The binder covers a patch on a DUF1320 domain-containing protein from unclassified Verrucomicrobiota, formed by an alanine-rich helix, the loop that follows it and part of a second helix. All structures and binding outcomes here are computed by a predictive model rather than measured.

Target sequence: MNWIRVSAEDLESVLNNNQLALLKSEYAKKTDRDFVKDILDSTVALVRAHIAASGVNMLDIDHSRIPPELRECALRLALEKLQSRIPAFELTKIQERQSDYARGILEKVGSGAMPVCRPFVAVRTANPKKGISASRGSSNPVNRKSMEGI

Starting minibinder, 78 residues: MRELLRLARRAARPFENLPRDIFRGGDGDDHIRSFIDILEFLIEEIEEESDDDDEEARRVINRLRRILAAFRRALRRR

Computed backbone of the complex, before any changes:
């Protein structure tokens, strides 16, 4: 499955009109839009950290990509971070519940209870002799000896 | 903070015992770099949210740094 990036445009698309006006006002105060990029990068890194912590999922090699099924979770968490960065920015009660739900989803992913789709990187490792060796020889000394000539 | 520390411990658990050959197998350099990025992110987040006297956060950070150093050594050898 092809993992996706999350853009500032994606984040703007989930804001109501008042929230969007507040965000645009913050753009005018800053010399660039680095704070939105920072929020998205941090949120993507958090999602990827849960995937890595699961022990049962693989990561896409592109550090900016997440599984498509976690797109909405990422956006809901990023929206909450906007509230922290823009003091007049308020989440609706529905958005607060969506953020709590998103945290619950990530907890299930991180615990291994909710697998995510395999990244397109798996296609790049379609001949993964080293990957097979890692799964075979992680704790078995005999396997290590039998592969010593590699 | 408690959630972040739980996440960090979860991420560190597979690497509590770091034999050198754990990284020789089928994992590519890109996968090792991905874990390095995640470990760096977790350390930075915990440092930003913790006080200098938070001993639990310090212990977790120190564990993550040891794992990070092992990943960096493994990458240099490839």

At the outset, the binder's first helix sets Leu7, Arg10 and Ala11 against the target and pairs Arg6 and Arg10 with target Glu107. Its third helix contributes Asp30, His31, Phe35, Asp37, Ile38 and Phe41. Every swap is in the binder, and each mutant is built on and compared with the baseline, the best design so far.

## Mutant 1

The A11P/F35R/I38M variant is predicted to bind the target far more weakly. Binder Ala11 rests on target Ala53, Phe35 on Ala52, and Ile38 on Arg48, Ala49 and Ala52, whereas the mutant has no reliable placement. Proline within a helix removes a backbone hydrogen bond, making A11P a plausible culprit, though the swaps cannot be separated.

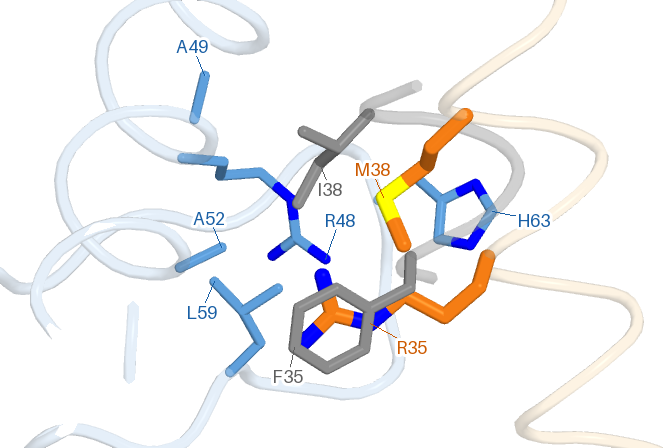
I38M and F35R, overlaid on the earlier pose near target Arg48, Ala49 and Ala52, with old side chains gray, new ones orange and target residues blue. These views use one predicted model apiece and draw its polar contacts as dashes; the text counts only contacts that most of the models share.

## Mutant 2

Consider E3L/F41Y/E45K: predicted affinity falls sharply. In the baseline, binder Phe41 lies against target Ala45 and Leu46, while Glu3 and Glu45 only graze target Arg103 and Ser42, respectively. The mutant does not dock convincingly. Tyrosine's hydroxyl may be hard to accommodate on that nonpolar patch, and the loss of two acidic side chains may also matter.

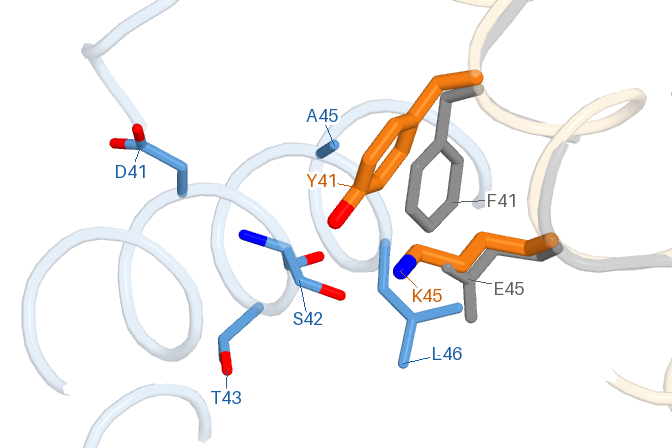
F41Y and E45K, overlaid on the earlier pose near target Ser42, Ala45 and Leu46.

## Mutant 3

Against the baseline, A11G/G25D/R33A is predicted to be much worse. Binder Ala11 gives up the methyl group that meets target Ala53, loop residue Gly25 only brushes target Ser133 and Ala134, and Arg33 has no stable partner. No dependable complex emerges. Glycine may loosen the first helix, or aspartate may restrict the loop.

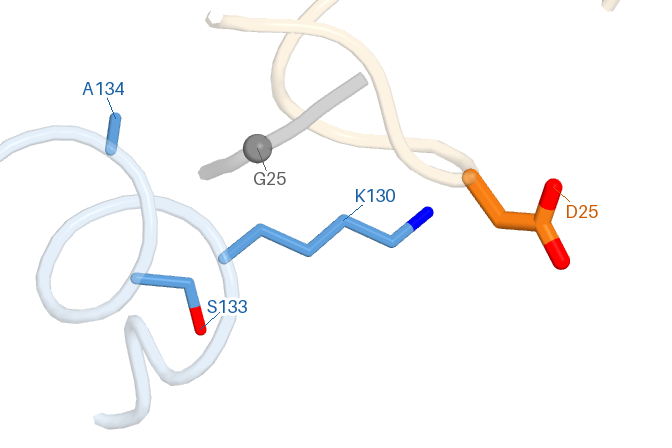
G25D, overlaid on the earlier pose near target Lys130, Ser133 and Ala134.

## Mutant 4

The R6W/D21M variant is expected to bind far more weakly. Binder Arg6 forms a salt bridge with target Glu107, which tryptophan cannot reproduce, while Asp21 in the second helix makes no lasting contact. The mutant's position is unresolved, and the missing charge pair is the likelier explanation.

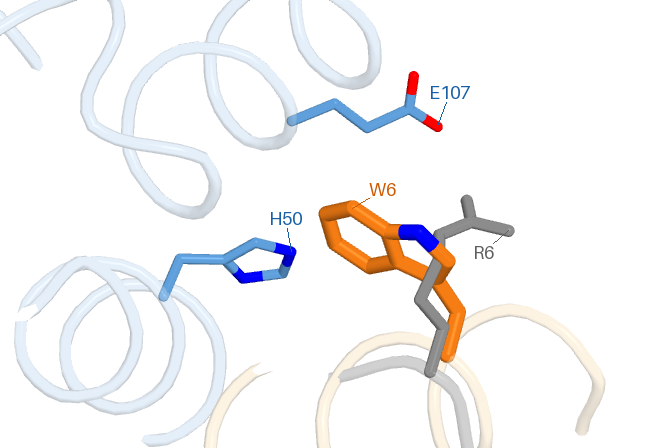
R6W with target His50 and Glu107.

## Mutant 5

With G26L/L42I, modelled affinity is greatly lowered. Binder Gly26 sits in a loop without a steady partner, and Leu42 in the third helix hardly reaches target Ala49. These contacts do not explain why the mutant fails to settle on the target, so an effect on the binder's own shape is possible.

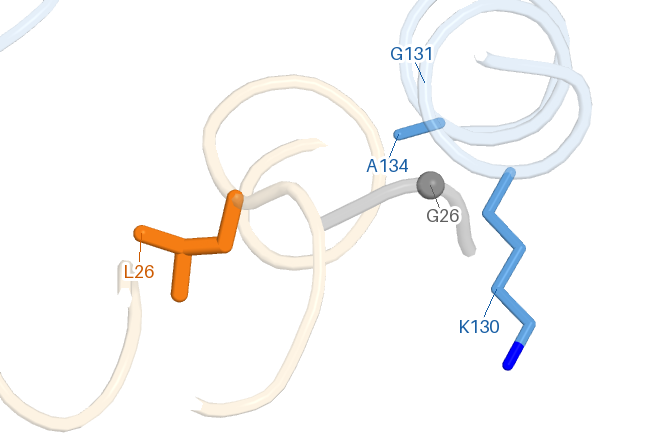
G26L, overlaid on the earlier pose near target Lys130, Gly131 and Ala134.

## Mutant 6

L7M/I38V compares very poorly with the baseline in predicted binding. Binder Leu7 and Ile38 both reach target Ala49, with Leu7 also meeting His50 and Ile38 meeting Arg48 and Ala52. The new side chains remain hydrophobic, yet no credible pose results. This suggests that shape matters here, since methionine is more flexible than leucine and valine shorter than isoleucine.

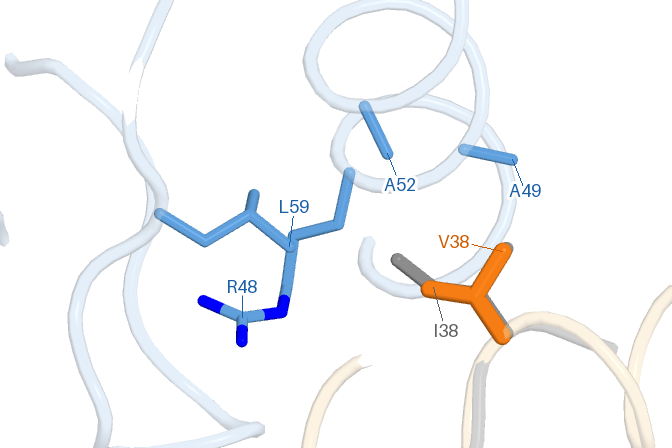
I38V, overlaid on the earlier pose near target Arg48, Ala49 and Ala52.

## Mutant 7

The L7G/I38V variant is predicted to bind much more weakly. Glycine removes the binder side chain that covers target Ala49 and His50, valine shortens its neighbour across the interface, and the placement is again uncertain. I38V is shared with mutant 6 but is never tested alone, so either position could be responsible.

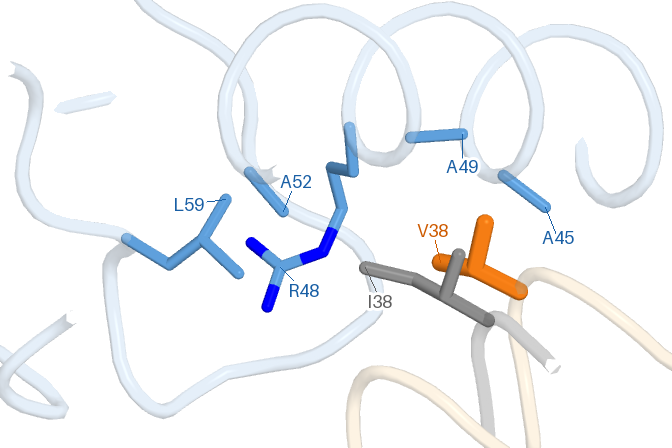
I38V with target Arg48, Ala49 and Ala52.

## Mutant 8

Consider H31E/F35R: predicted affinity is raised, and this mutant becomes the baseline. In the third helix, binder His31 lay against target Met58 and Phe35 against Ala52. The pose now shifts, so that Glu31 packs against target Arg124, while Arg35 rests on Thr125 and hydrogen-bonds to its backbone. Binder Ala11 leaves target Ala53.

Long polar side chains seem to suit this stretch of the target, although no salt bridge is seen for Glu31. F35R is also part of mutant 1, so its effect evidently depends on the swaps that accompany it.

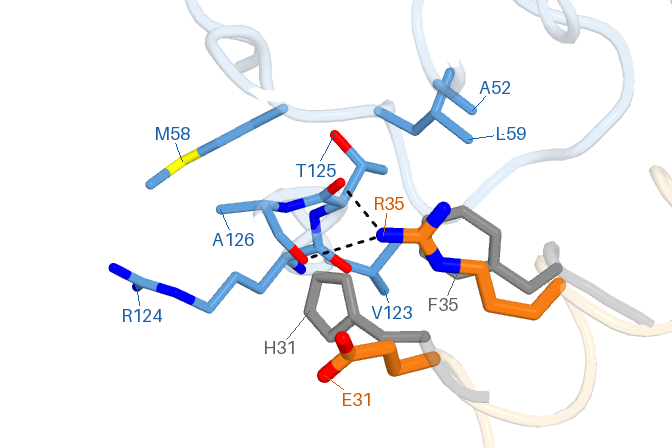
H31E and F35R with target Ala52, Met58, Arg124 and Thr125.

## Mutant 9

Against the new baseline, R10N/L18W is predicted to be far worse. Binder Arg10 forms a salt bridge with target Glu107 and lies along Gly110 and Ser111, while loop residue Leu18 has no regular contact. The mutant finds no reliable pose. Asparagine is short and neutral, so it probably can perform neither of arginine's roles.

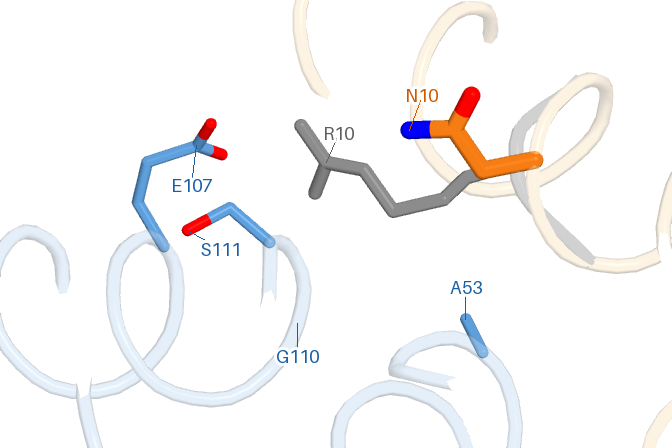
R10N, overlaid on the earlier pose near target Glu107, Gly110 and Ser111.

## Mutant 10

The L7I/A8G/D52P variant is computed to bind far more weakly. Binder Ile7 still meets target Ala49 and His50, and positions 8 and 52 stay out of the interface. In a shifted pose, binder Glu3 hydrogen-bonds to target His50, Arg6 packs against Glu107 and Ser34 against Leu59, but Glu31 loses target Arg124. The contacts do not readily explain so large a drop. Isoleucine and glycine both favor helices less than the residues they replace, which may contribute.

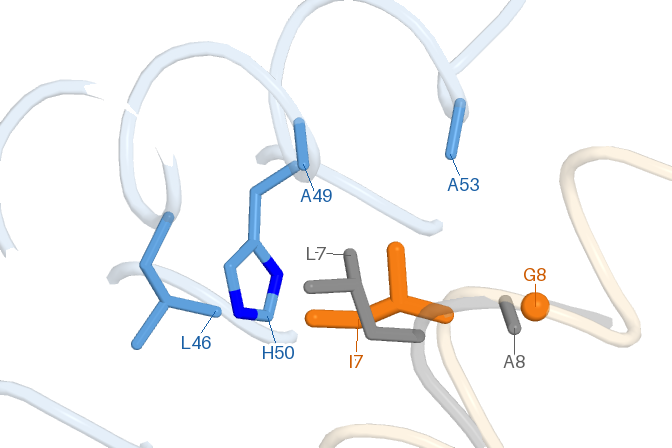
L7I and A8G near target Ala49 and His50, with the old binder overlaid on the new pose.

## Mutant 11

With F15M/D30F, predicted affinity is sharply lowered. Binder Met15 just grazes target Ala52, where Phe15 had no steady contact, and Phe30 meets target Ile61 as Asp30 did. The binder moves, bringing its Ala11 onto target Ala53 and its Pro14 onto Gly55, while Glu31 parts from target Arg124. A larger, more hydrophobic residue beside Ile61 brings no apparent benefit in this pairing.

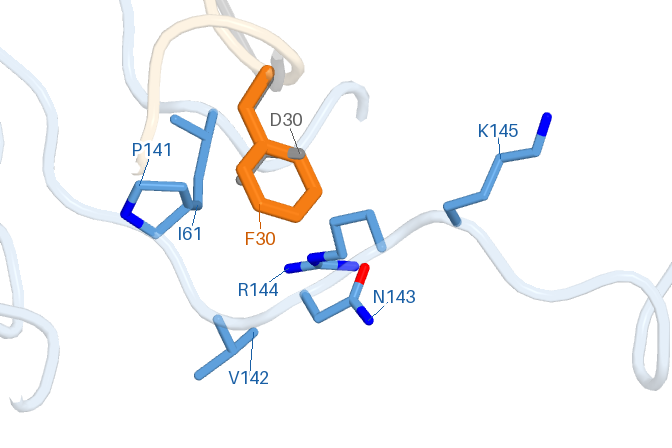
D30F near target Ile61, with the old binder overlaid on the new pose.

## Mutant 12

Relative to the baseline, R10F/F41L is modelled as much worse. The swaps remove the charge that binder Arg10 offers target Glu107 and shrink Phe41, which spans target Ser42, Ala45, Leu46 and Ala49. No trustworthy complex is obtained. Either loss could suffice, as phenylalanine cannot form a salt bridge and leucine covers less surface than an aromatic ring.

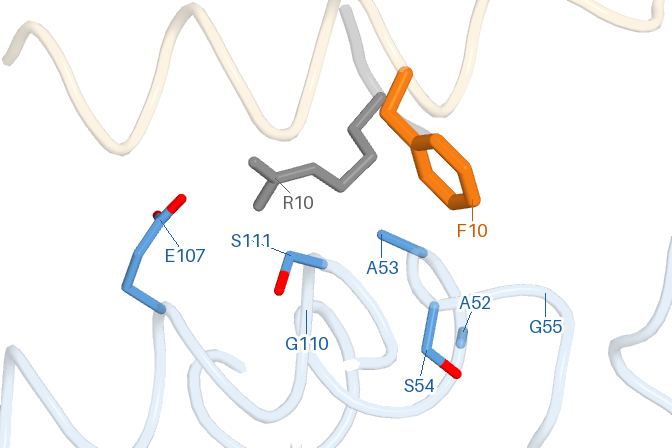
R10F, overlaid on the earlier pose near target Glu107, Gly110 and Ser111.

## Mutant 13

The F15L/E31L variant is predicted to bind more weakly. Binder position 15 has no stable partner before or after, and Leu31 does not keep the contact of Glu31 with target Arg124. The shifted pose puts binder Ala11 on target Ala53, and Pro14 on Ala53 and Gly55, without making up the difference. An acidic residue may suit the arginine's surroundings better than a nonpolar one.

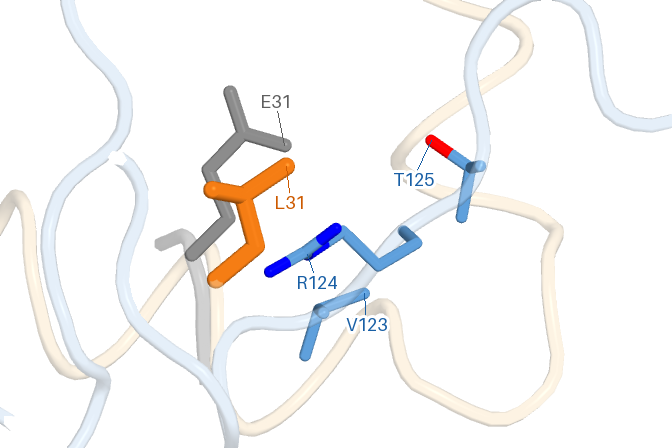
E31L with target Val123, Arg124 and Thr125.

## Mutant 14

Consider R10L/P14F/E31V: expected affinity drops steeply. Binder Arg10 and Glu31, which meet target Glu107 and Arg124 respectively, both become nonpolar, and a bulky ring replaces Pro14, which only skims target Asn127. The mutant cannot be placed with confidence, as with the other swaps of Arg10, although all of these come with further changes.

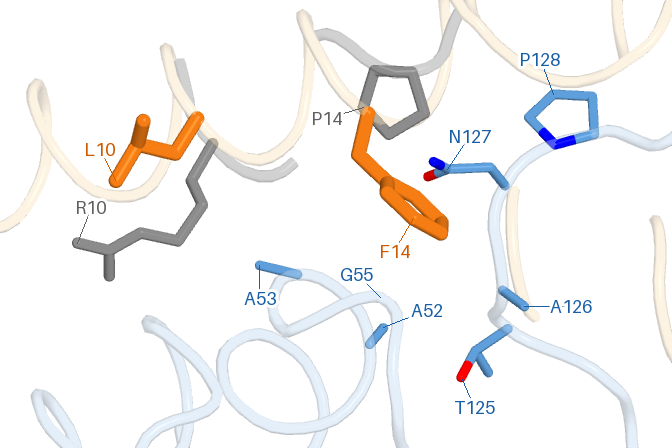
R10L and P14F, overlaid on the earlier pose near target Ala53, Gly55 and Asn127.

## Mutant 15

Against the baseline, D30E/E45L is predicted to be worse. The binder adopts a different pose, in which Glu30 trades the contact of Asp30 with target Ile61 for packing against Met58 and a salt bridge with Arg118. Binder Leu45 rests on target Ala45, whereas Glu45 only brushed Ser42 and Lys81. These contacts look favorable in isolation, but they apparently belong to a poorer overall arrangement.

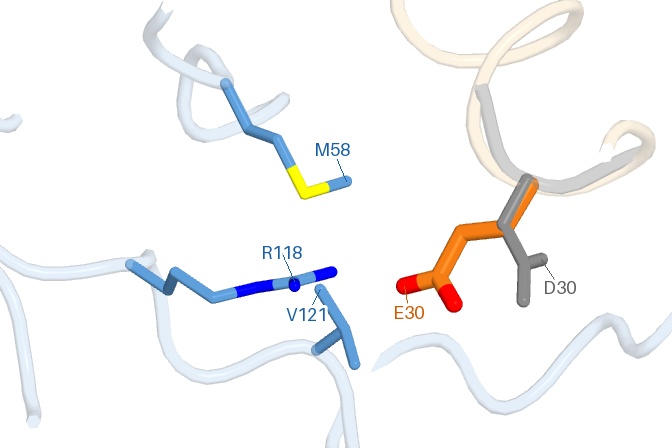
D30E near target Met58, Arg118 and Val121, with the old binder overlaid on the new pose.

## Mutant 16

The N17R/D21A/S34V variant is predicted to bind more strongly and is carried forward as the baseline. Binder Ser34, in the third helix, was only marginally in contact with target Arg48, His63 and Val123, whereas Val34 nestles against Leu59, Ile61 and Val123. Binder Arg17 and Ala21, at positions that previously had no steady partner, just reach target Asn127. The pose shifts, returning binder Ala11 to target Ala53 and bringing Phe15 onto Ala52.

Replacing a hydroxyl with a nonpolar group beside hydrophobic target residues is the most natural explanation, but no mutant isolates S34V.

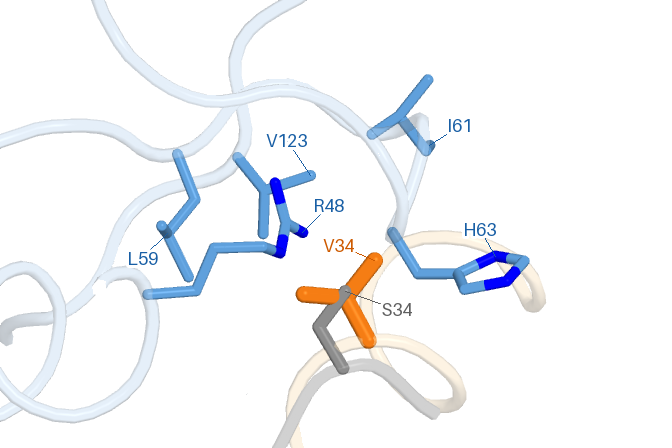
S34V with target Leu59, Ile61 and Val123.

## Mutant 17

With D27V/D30T, modelled affinity is lowered. Binder loop residue Asp27 lightly touches target Arg124, and Val27 does not. Binder Thr30 keeps the contact with target Ile61 and adds a hydrogen bond to Thr125 as the pose shifts. Losing two negative charges near the target's arginine may outweigh that bond, though the contacts leave the cause open.

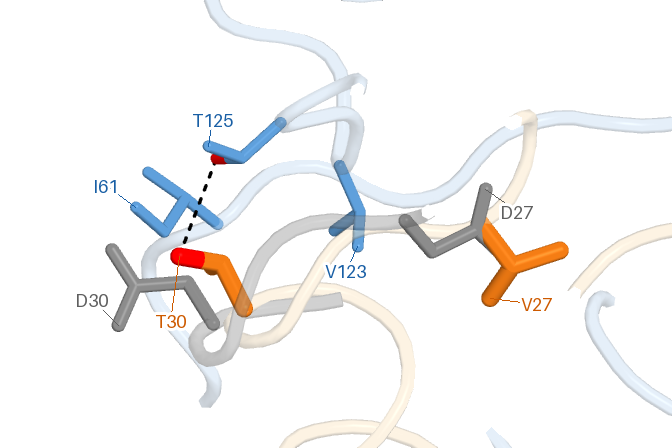
D30T and D27V near target Ile61, Val123 and Thr125, with the old binder overlaid on the new pose.

## Mutant 18

In predicted binding, A21E/E45R is about equivalent to the baseline, which is retained. Binder Glu21 loses the faint contact of Ala21 with target Asn127. Binder Arg45 hydrogen-bonds to target Ser42, which Glu45 only grazed, but also brings a positive charge close to target Lys81. The bond and the repulsion may roughly cancel.

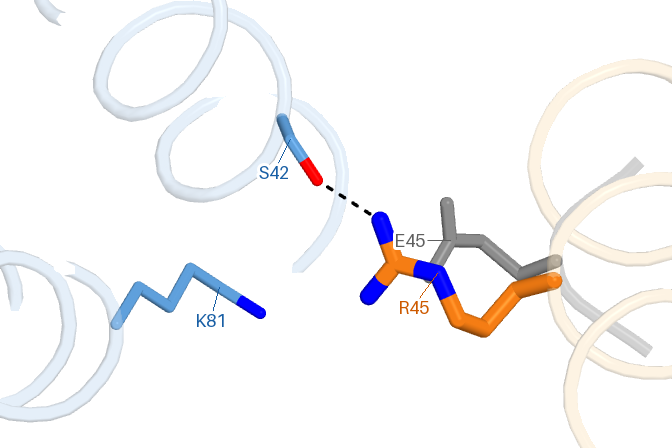
E45R with target Ser42 and Lys81.

## Mutant 19

The M1L/P14V variant is predicted to bind more strongly and becomes the baseline. Binder residue 1 has no lasting target contact in either form. Pro14 only skimmed target Ala52, Ala53 and Thr125, whereas Val14 sits against Ala53 and Gly55 in a shifted pose. Valine restores a backbone amide to the first helix and offers a compact nonpolar group to small target residues, so it is the likelier contributor, though it is not tested alone.

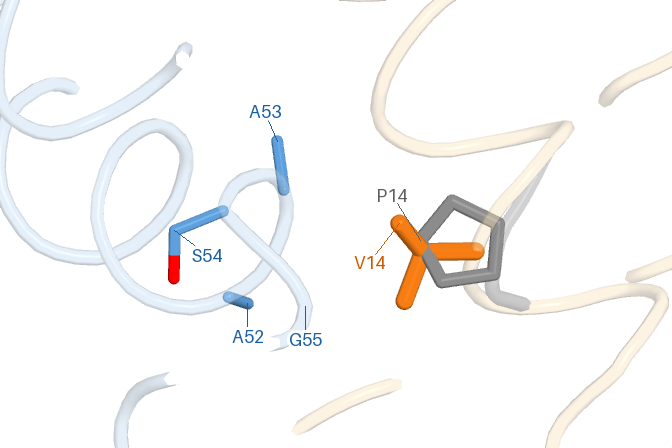
P14V near target Ala52, Ala53 and Gly55, with the old binder overlaid on the new pose.

## The final design

The best design overall is mutant 19, which accumulates M1L/P14V/N17R/D21A/H31E/S34V/F35R. It is predicted to bind far better than the starting design, and its interface is modelled with confidence.

Final sequence: LRELLRLARRAARVFERLPRAIFRGGDGDDEIRVRIDILEFLIEEIEEESDDDDEEARRVINRLRRILAAFRRALRRR

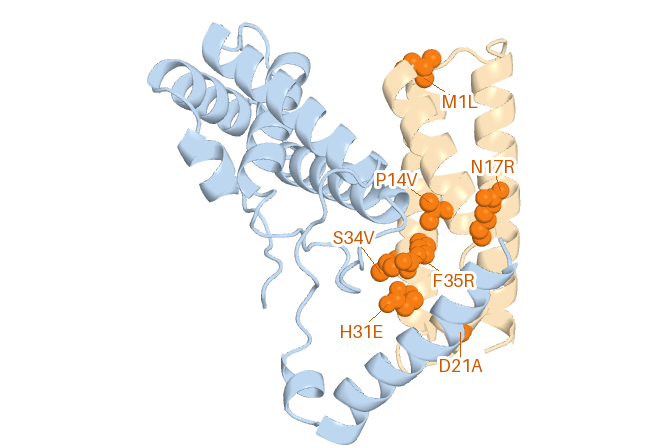
The whole final complex, with the target pale blue, the binder pale orange and side chains that differ from the start shown as orange spheres.

## What the target wants from a binder

The predictions favor close nonpolar packing along the target's alanine-rich helix. Binder Phe41 supplies an aromatic ring over target Ser42, Ala45 and Leu46, while Leu7 and Ile38 supply aliphatic bulk at Ala49, with Leu7 also covering His50. Toward the end of that helix, binder Phe15 meets target Ala52, the compact Ala11 and Val14 meet Ala53, and Val14 extends to Gly55. On the following target loop, the favored design places the small hydrophobic Val34 against Leu59 and Ile61, and keeps Asp30 against Ile61.

The predictions also favor long, positively charged side chains at binder positions 6 and 10, both paired with target Glu107, with Arg10 lying along Gly110 and Ser111. Binder Glu31 and Arg35 arrive together with a predicted gain, but neither is among the main contacts of the final pose, so their role is less certain.

The changes to avoid, on these predictions, are removing either arginine facing target Glu107, putting proline or glycine into the binder's first helix, reshaping binder Leu7, Phe15, Asp30, Ile38 or Phe41, and making position 31 nonpolar. An added hydrogen bond or salt bridge does not guarantee a better prediction. Because every mutant carries several swaps, these preferences are inferred from combinations rather than established for single residues.